# Trials on a minibinder for a type I restriction-modification specificity protein

The target was a type I restriction modification DNA specificity domain-containing protein from unclassified Leptolyngbyaceae, possibly just one domain of it.

Target sequence: MIRPIPRRITHPGFTNRLLFTPEGSLLVGGHGTLGEGEVFGRTVFVSSDLASCALTQDMLRIWVQSGYAELAYTYFSTMVGFRLLRSTAVGTKILSLRPDLLRALPFPEISIANHSSINAHVQAAMEARVTAANAEKEAVRTIEEEVLPEWLA

Starting minibinder: PSPEEVEMAKFNIARLERNIEQQERYDRENGLSSVSDGEFEDVMEMVNMFIEDLEEKRDIVRRADPDAARKADDLIRRYRNFRRRLRAR

Computed backbone of the complex, before any changes:
Amino acid sequence: MIRPIPRRITHPGFTNRLLFTPEGSLLVGGHGTLGEGEVFGRTVFVSSDLASCALTQDMLRIWVQSGYAELAYTYFSTMVGFRLLRSTAVGTKILSLRPDLLRALPFPEISIANHSSINAHVQAAMEARVTAANAEKEAVRTIEEEVLPEWLA
Amino acid sequence: PSPEEVEMAKFNIARLERNIEQQERYDRENGLSSVSDGEFEDVMEMVNMFIEDLEEKRDIVRRADPDAARKADDLIRRYRNFRRRLRAR
């Protein structure tokens, strides 16, 4: 049996500061052009590594019903979901996504088993991303603390 | 509710706890006076939704994990307090 996922996507609006962007938010490139390689309409999952970082570009911050963030991220990452996000665009040269149309987008129904599986896969992917980011920071710390002071002394 | 639903609810309660900790830290370090009218409306809608989500998750976990339900109640109080501070900015 397929059950409807709540169709309400709370759209917090536009902000240049992610200091209020909670873990589990989705960020969508909210301005741009329609080229296939462009960020417009591309979805980023906010994990703990991003929750306190500032962004330098305009992003739509989207919060879906709790428990559905991973599903929404996965759906919007498919070709169908990506094109549905872009279908909410208005404008002539520089396009903007309309929040009211975003809130009305259909979401697929999903079994509890598939929902749990998707959550686990996305959570594992985000943990791997955090691990990679921390490893990179440690490498940078080594250069800054152990190499550059001696080289630049 | 199924064990899977209970575990998903507990995971999301923990996420909402980490999120209010981040917002409370921001408030301690920066205050809320620089929050624009546009940001205010967005954050208010988000906080109201988090309170509703916590109320739902509390009901899901109440019988299986009373400690998690108490955590959700505490978080609802903390989100309501943050909402009050945001209104008073």

All structures and outcomes here are computed predictions rather than measurements, and real binding may differ.

## Trial 1: D42E and D53T

Together, D42E and D53T in the binder's second helix were expected to reduce affinity. D42 had only grazed the target, whereas the longer glutamate reached target R8 and T10 and formed a salt bridge with R61. At position 53, threonine still rested against target S66 but lost the aspartate's hydrogen bond to its backbone. That loss may have outweighed the new salt bridge, though the replacements were not tested separately. The starting design stayed.

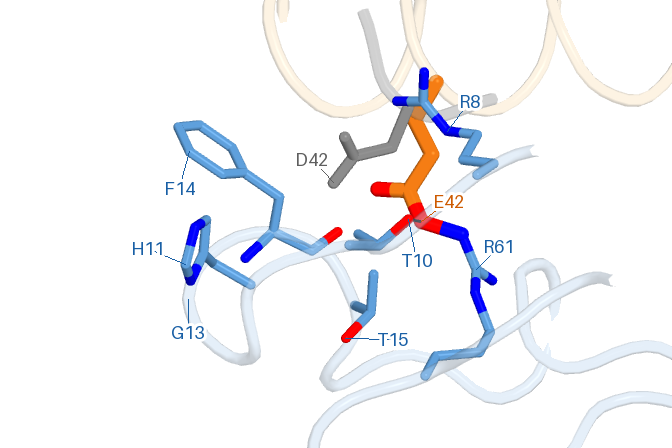
D42E near target R8, T10 and R61, with the old side chain in gray, the new one in orange and target residues in blue. The close-ups each come from a single predicted structure, whose polar contacts are dashed; the text follows the consensus of the predictions, so the two can differ.

## Trial 2: Q22M and S34N

With Q22M in the first helix and S34N in the connecting loop, the modelled interaction got stronger. The binder's Q22 had sat loosely near target L18, L19, T21 and A51, and methionine settled against A51. A flexible, nonpolar side chain plausibly suited this largely hydrophobic patch. Position 34 went from brushing target R17 to making no lasting contact. Neither replacement was isolated, and both were carried forward.

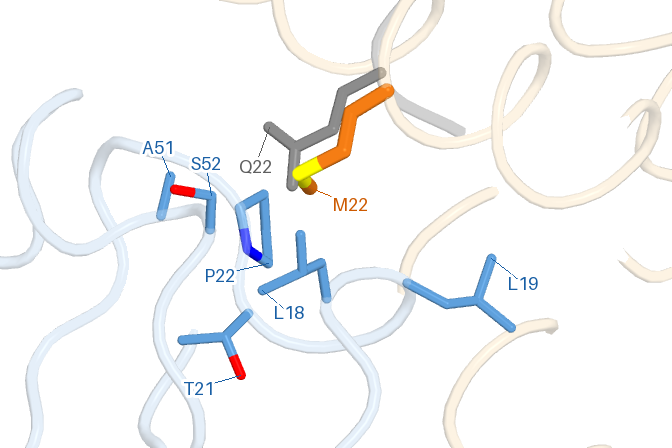
Q22M beside target L18, L19, T21 and A51.

## Trial 3: D42R and E45R

The pair D42R and E45R weakened the modelled interaction. In the best design so far, binder D42 formed salt bridges with target R8 and R61, and binder E45 also paired with R8. The new R42 touched target W63 but brought positive charge close to both arginines, while R45 lost contact and the binder moved on the target. Trading attraction for repulsion was the likely cost, and the pair was dropped.

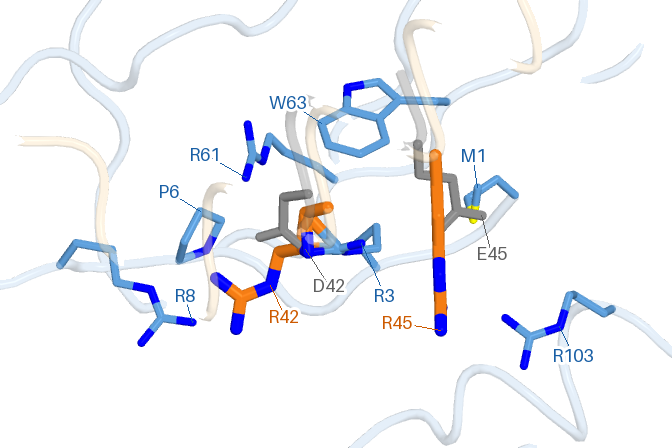
D42R and E45R near target R8, R61 and W63.

## Trial 4: N19E

N19E, in the first helix, was expected to reduce affinity and was not kept. The binder's N19 had lain against target P22 and E23 and made a hydrogen bond to the E23 backbone. Glutamate retained only the P22 contact. An asparagine amide can donate a hydrogen bond and a charged carboxylate cannot, which probably mattered here, as may the added negative charge beside target E23.

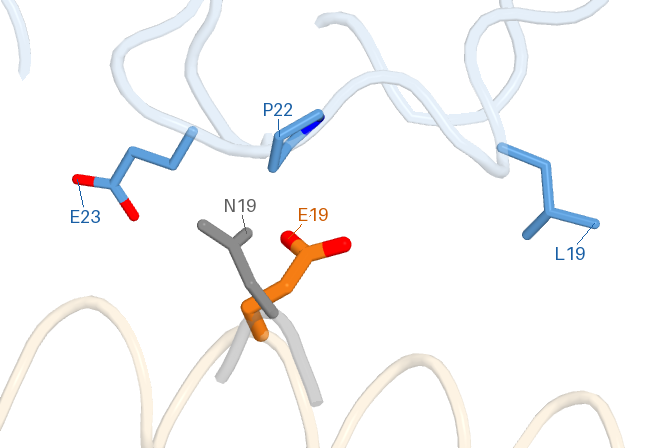
N19E next to target P22 and E23.

## Trial 5: Q23R and D53A

Combining Q23R with D53A made the modelled interaction much weaker. No reliable binding arrangement emerged, so the new contacts could not be read. Binder D53 had formed a salt bridge with target R7 and a hydrogen bond to the S66 backbone, neither of which an alanine side chain can supply. Binder Q23 had lightly touched target F20, an aromatic neighbour that may have suited a charged side chain poorly. Either replacement could have been responsible, and both were discarded.

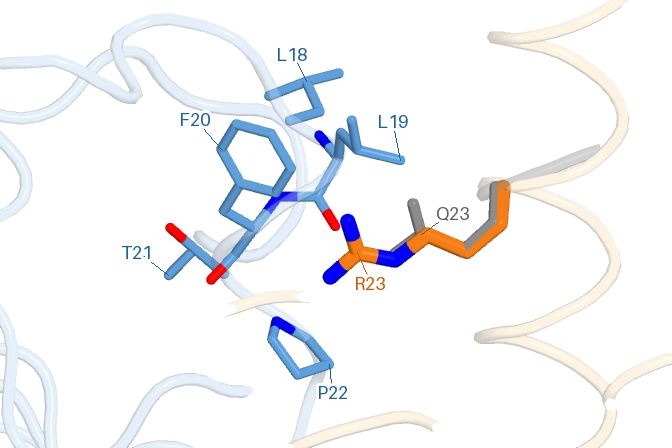
Q23R near target L19 and F20, with the variant laid onto the earlier design's pose.

## Trial 6: N12D

On its own, N12D in the first helix was expected to enhance affinity. The binder's asparagine had made a hydrogen bond to the backbone of target G67, while the aspartate instead sat against S66. The two side chains are nearly the same size, so charge or local fit may have helped, but the contacts did not explain the gain. D12 joined the best design so far.

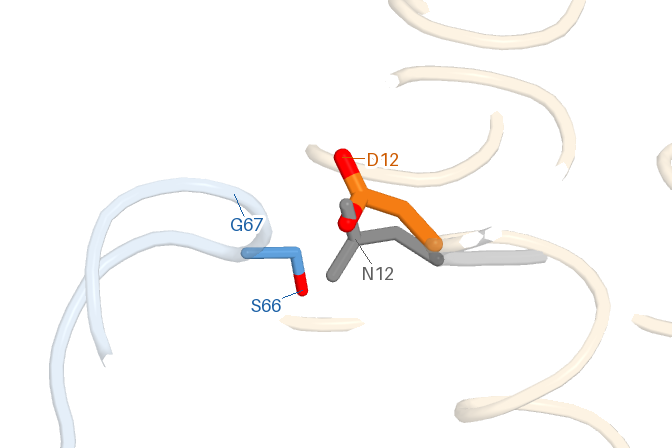
N12D beside target S66 and G67.

## Trial 7: D12P, L16A and M22H

The modelled interaction became far weaker with D12P, L16A and M22H, all in the first helix. P12 only skimmed target S66 and G67, A16 lost the leucine's faint contact with S66, and H22 sat more loosely against target A51 than methionine had. Binder D53 also lost its hydrogen bond to the S66 backbone. Proline tends to disrupt helices and histidine is more polar than methionine, so there were several plausible causes. None of the three was retained.

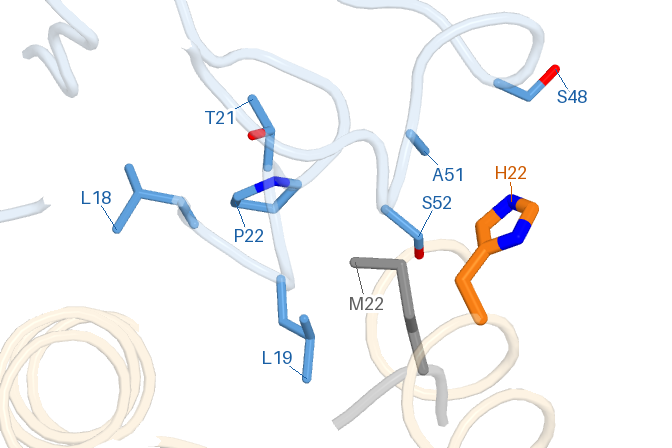
M22H among target L18, L19, T21 and A51.

## Trial 8: R18V and V43I

Predicted affinity fell with R18V and V43I. In the first helix, binder R18 had formed a salt bridge with target E23, which the short, uncharged valine could hardly reach. In the second helix, isoleucine kept the valine's contact with target F20 and added L19. The extra hydrophobic contact may have been too little to repay the lost charge pair. The best design so far was unchanged.

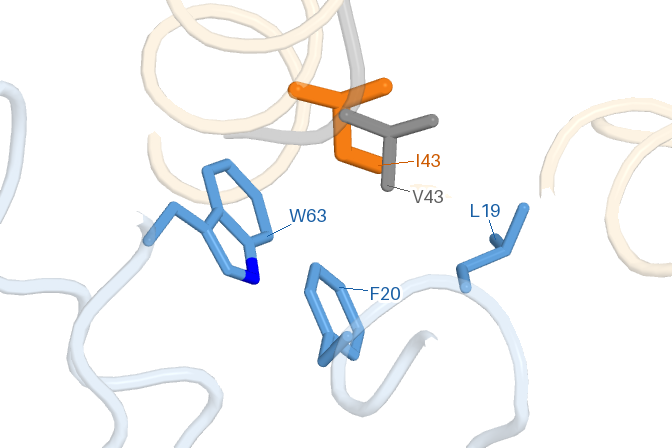
V43I near target L19 and F20.

## Trial 9: M8K, N19D and N34A

M8K, N19D and N34A together were expected to reduce affinity sharply. Binder M8 had rested on H115 and S116 in a target helix, but lysine made only glancing contact with G67 and N119. Nearby, binder E4 and E5 lost their contacts with that helix too. D19 kept target P22 but gave up the hydrogen bond to the E23 backbone, just as glutamate had. The loop position had contributed little, and A34 stayed clear of the target. The losses along the first helix seemed the likelier cause, and the set was rejected.

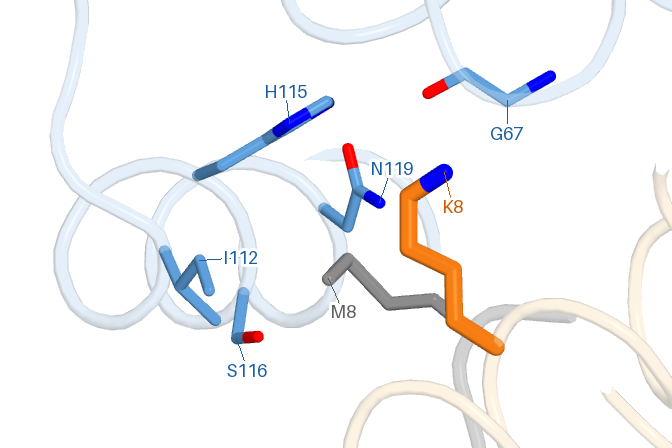
M8K near target G67, H115, S116 and N119.

## Trial 10: M8T, R18Y and V35A

A much weaker modelled interaction followed M8T, R18Y and V35A. The short threonine did not hold methionine's contacts with target H115 and S116. Tyrosine lay against target E23 but could not replace the arginine's salt bridge. In the binder's loop, V35 had touched target F20, whereas alanine met L18. The binder also changed position, so the damage could not be assigned to one site. These replacements were left behind.

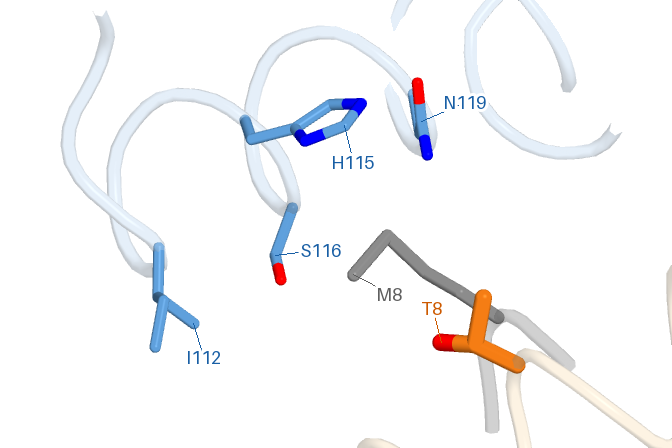
M8T near target I112, H115, S116 and N119.

## Trial 11: I20V, Q23L and N34S

The combination of I20V, Q23L and N34S strengthened the modelled interaction. Binder Q23 had been resting on target L19, and leucine lay against F20, a natural partner for a nonpolar side chain. Neither isoleucine nor valine at binder position 20 engaged the target, and the restored S34 only brushed target L18.

Elsewhere, binder M22 gained contact with target P22. Binder E39 gave up its salt bridge with target R17 for contact with L19 and a hydrogen bond to the F20 backbone. A closer fit along this target loop was a reasonable explanation, although no single replacement could be credited. All three were carried forward.

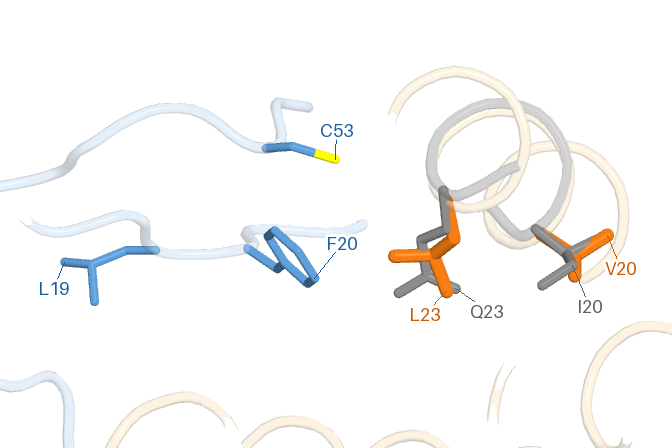
Q23L and I20V, shown with target L19, F20 and C53.

## Trial 12: R15W, M22E and M49A

R15W, M22E and M49A were expected to reduce affinity greatly, and the variant had no dependable placement on the target. Binder R15 had touched target E23 and F45 and formed a salt bridge with E70. M22 had nestled against target P22, S52 and C53, while M49 in the second helix covered target W63 and V64. Removing a charge pair, putting an acid in a largely nonpolar site and shortening a hydrophobic side chain could each have hurt. The best design so far stood.

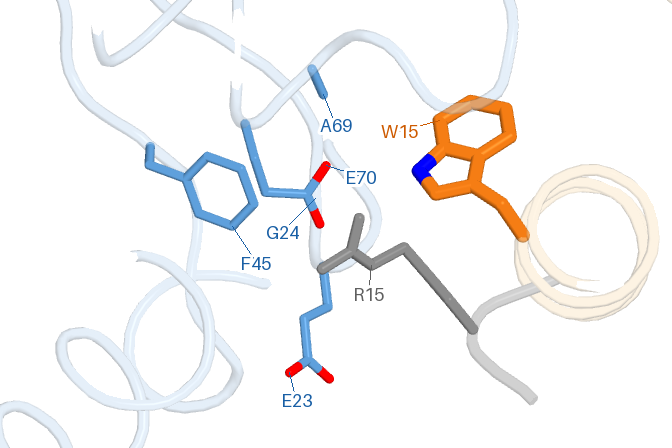
R15W with target E23, F45 and E70.

## Trial 13: D53E

Lengthening the binder's D53 to glutamate, D53E, weakened the modelled interaction. The glutamate kept the same contacts with target Q65 and S66, including hydrogen bonds to the S66 side chain and backbone. However, binder E56 lost its hydrogen bond to Q65, and binder E39 lost its bond to the target's F20 backbone. Making room for the longer side chain may have nudged the second helix out of alignment. Aspartate was retained.

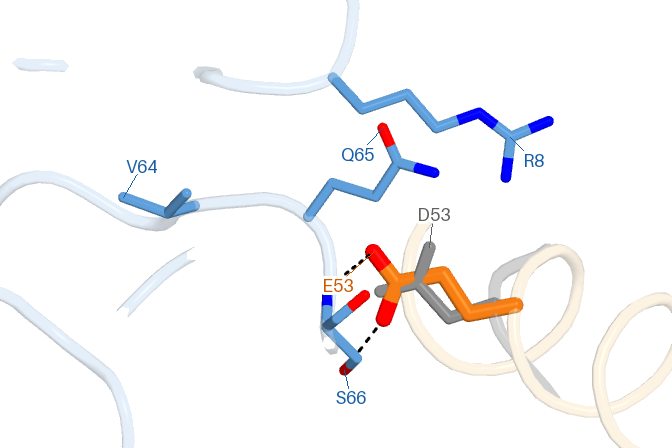
D53E beside target Q65 and S66.

## Trial 14: F11Y and D12V

With F11Y and D12V in the first helix, affinity was expected to decline. Tyrosine touched target Q123 as phenylalanine had. Valine stayed against target S66 but could not make the hydrogen bond to the G67 backbone that D12 formed in the best design so far. Binder K57 also came away from S66, and binder R15 from target F45. The loss of polar contacts may have been the cause, though the tyrosine could not be ruled out. Neither replacement was kept.

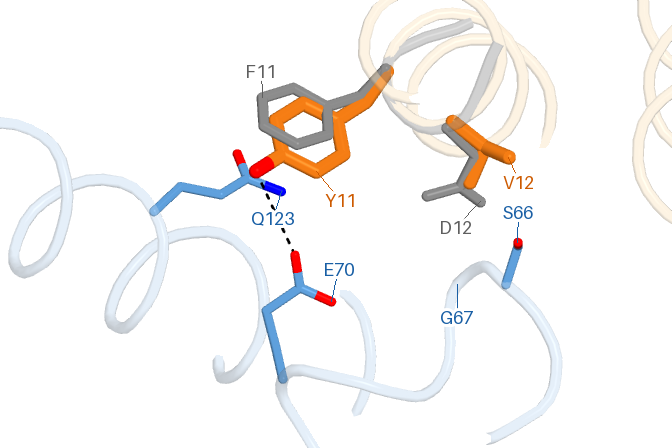
F11Y and D12V near target S66, G67, E70 and Q123.

## Trial 15: F11N

The single replacement F11N was expected to reduce affinity. The binder's phenylalanine ring had leaned on target Q123, which the smaller asparagine scarcely reached. Binder R15 again lost contact with target F45. The ring probably supplied useful bulk and may have helped position R15, although bulk alone had not preserved that contact in the tyrosine variant. F11 stayed.

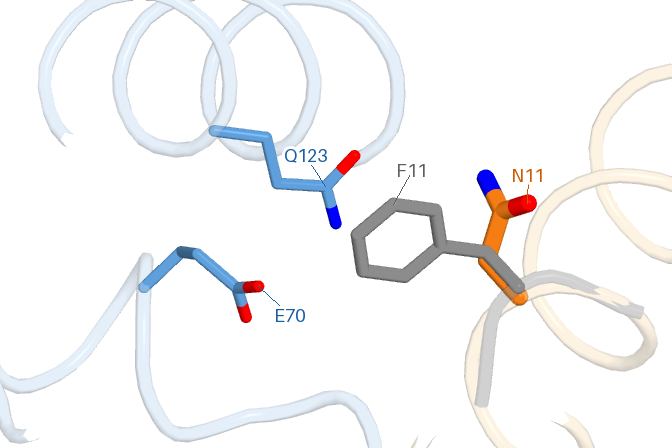
F11N with target E70 and Q123.

## Trial 16: E4R, M8I and M46E

E4R, M8I and M46E left the modelled interaction far weaker. Binder R4 added target I112 and A113 to the glutamate's contact with S116, while I8 kept target H115 but lost S116. In the second helix, M46 had lain against target P22 and W63. Glutamate abandoned both for salt bridges with target R8 and R61. The binder moved, and its M22 also lost target P22. The new charge pairs may have been poor compensation for that hydrophobic contact, but the replacements were not separated. All were dropped.

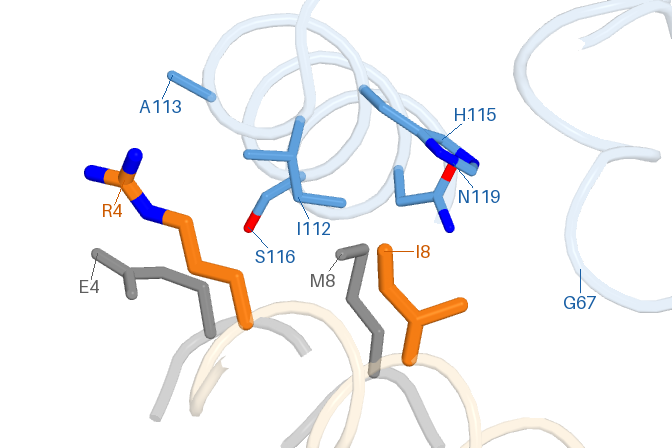
M8I and E4R near target I112, A113, H115 and S116.

## The resulting design

The best design overall came from trial 11. It differed from the start by N12D, I20V, Q22M and Q23L, since position 34 had returned to serine. Its interface was predicted with confidence, and its modelled interaction was far stronger than the starting design's.

Final minibinder: PSPEEVEMAKFDIARLERNVEMLERYDRENGLSSVSDGEFEDVMEMVNMFIEDLEEKRDIVRRADPDAARKADDLIRRYRNFRRRLRAR

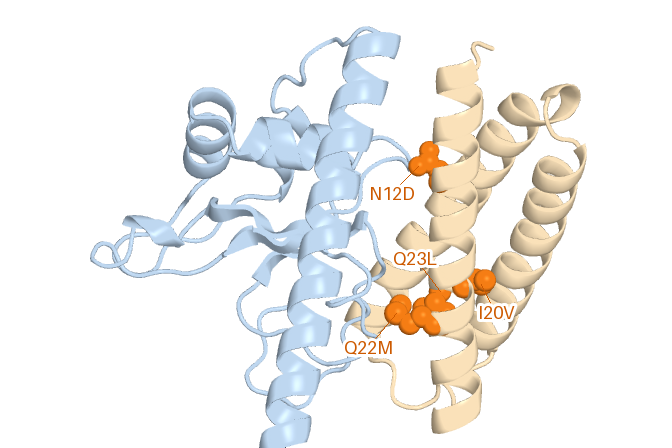
The final complex, with the target in pale blue, the binder in pale orange and side chains that differ from the start as orange spheres.

## What this target wants from a binder

The predictions favored nonpolar side chains against target F20, P22 and W63. Binder M22, L23, Y26, V43, M46, M49 and F50 covered this region, while M8 and F11 rested on the target helix carrying H115, S116 and Q123. Variants that shortened M8, F11 or M49, or put a charge at positions 8, 22, 23 or 46, all had lower predicted affinity, though most carried other replacements too.

Around this core, the predictions favored matched charges: binder R15 and R18 facing target E70 and E23, and binder E39 and D42 facing target R61. They also favored short polar side chains at the target's loop backbones, with N19 at E23, D12 at G67 and D53 at S66, supported by binder E56 and K57.

The choices to avoid, according to the predictions, were an acid at binder position 19, arginines facing target R8 and R61, and proline within the first helix. Even lengthening D53 to glutamate was disfavored, and extra salt bridges did not rescue variants that gave up established contacts.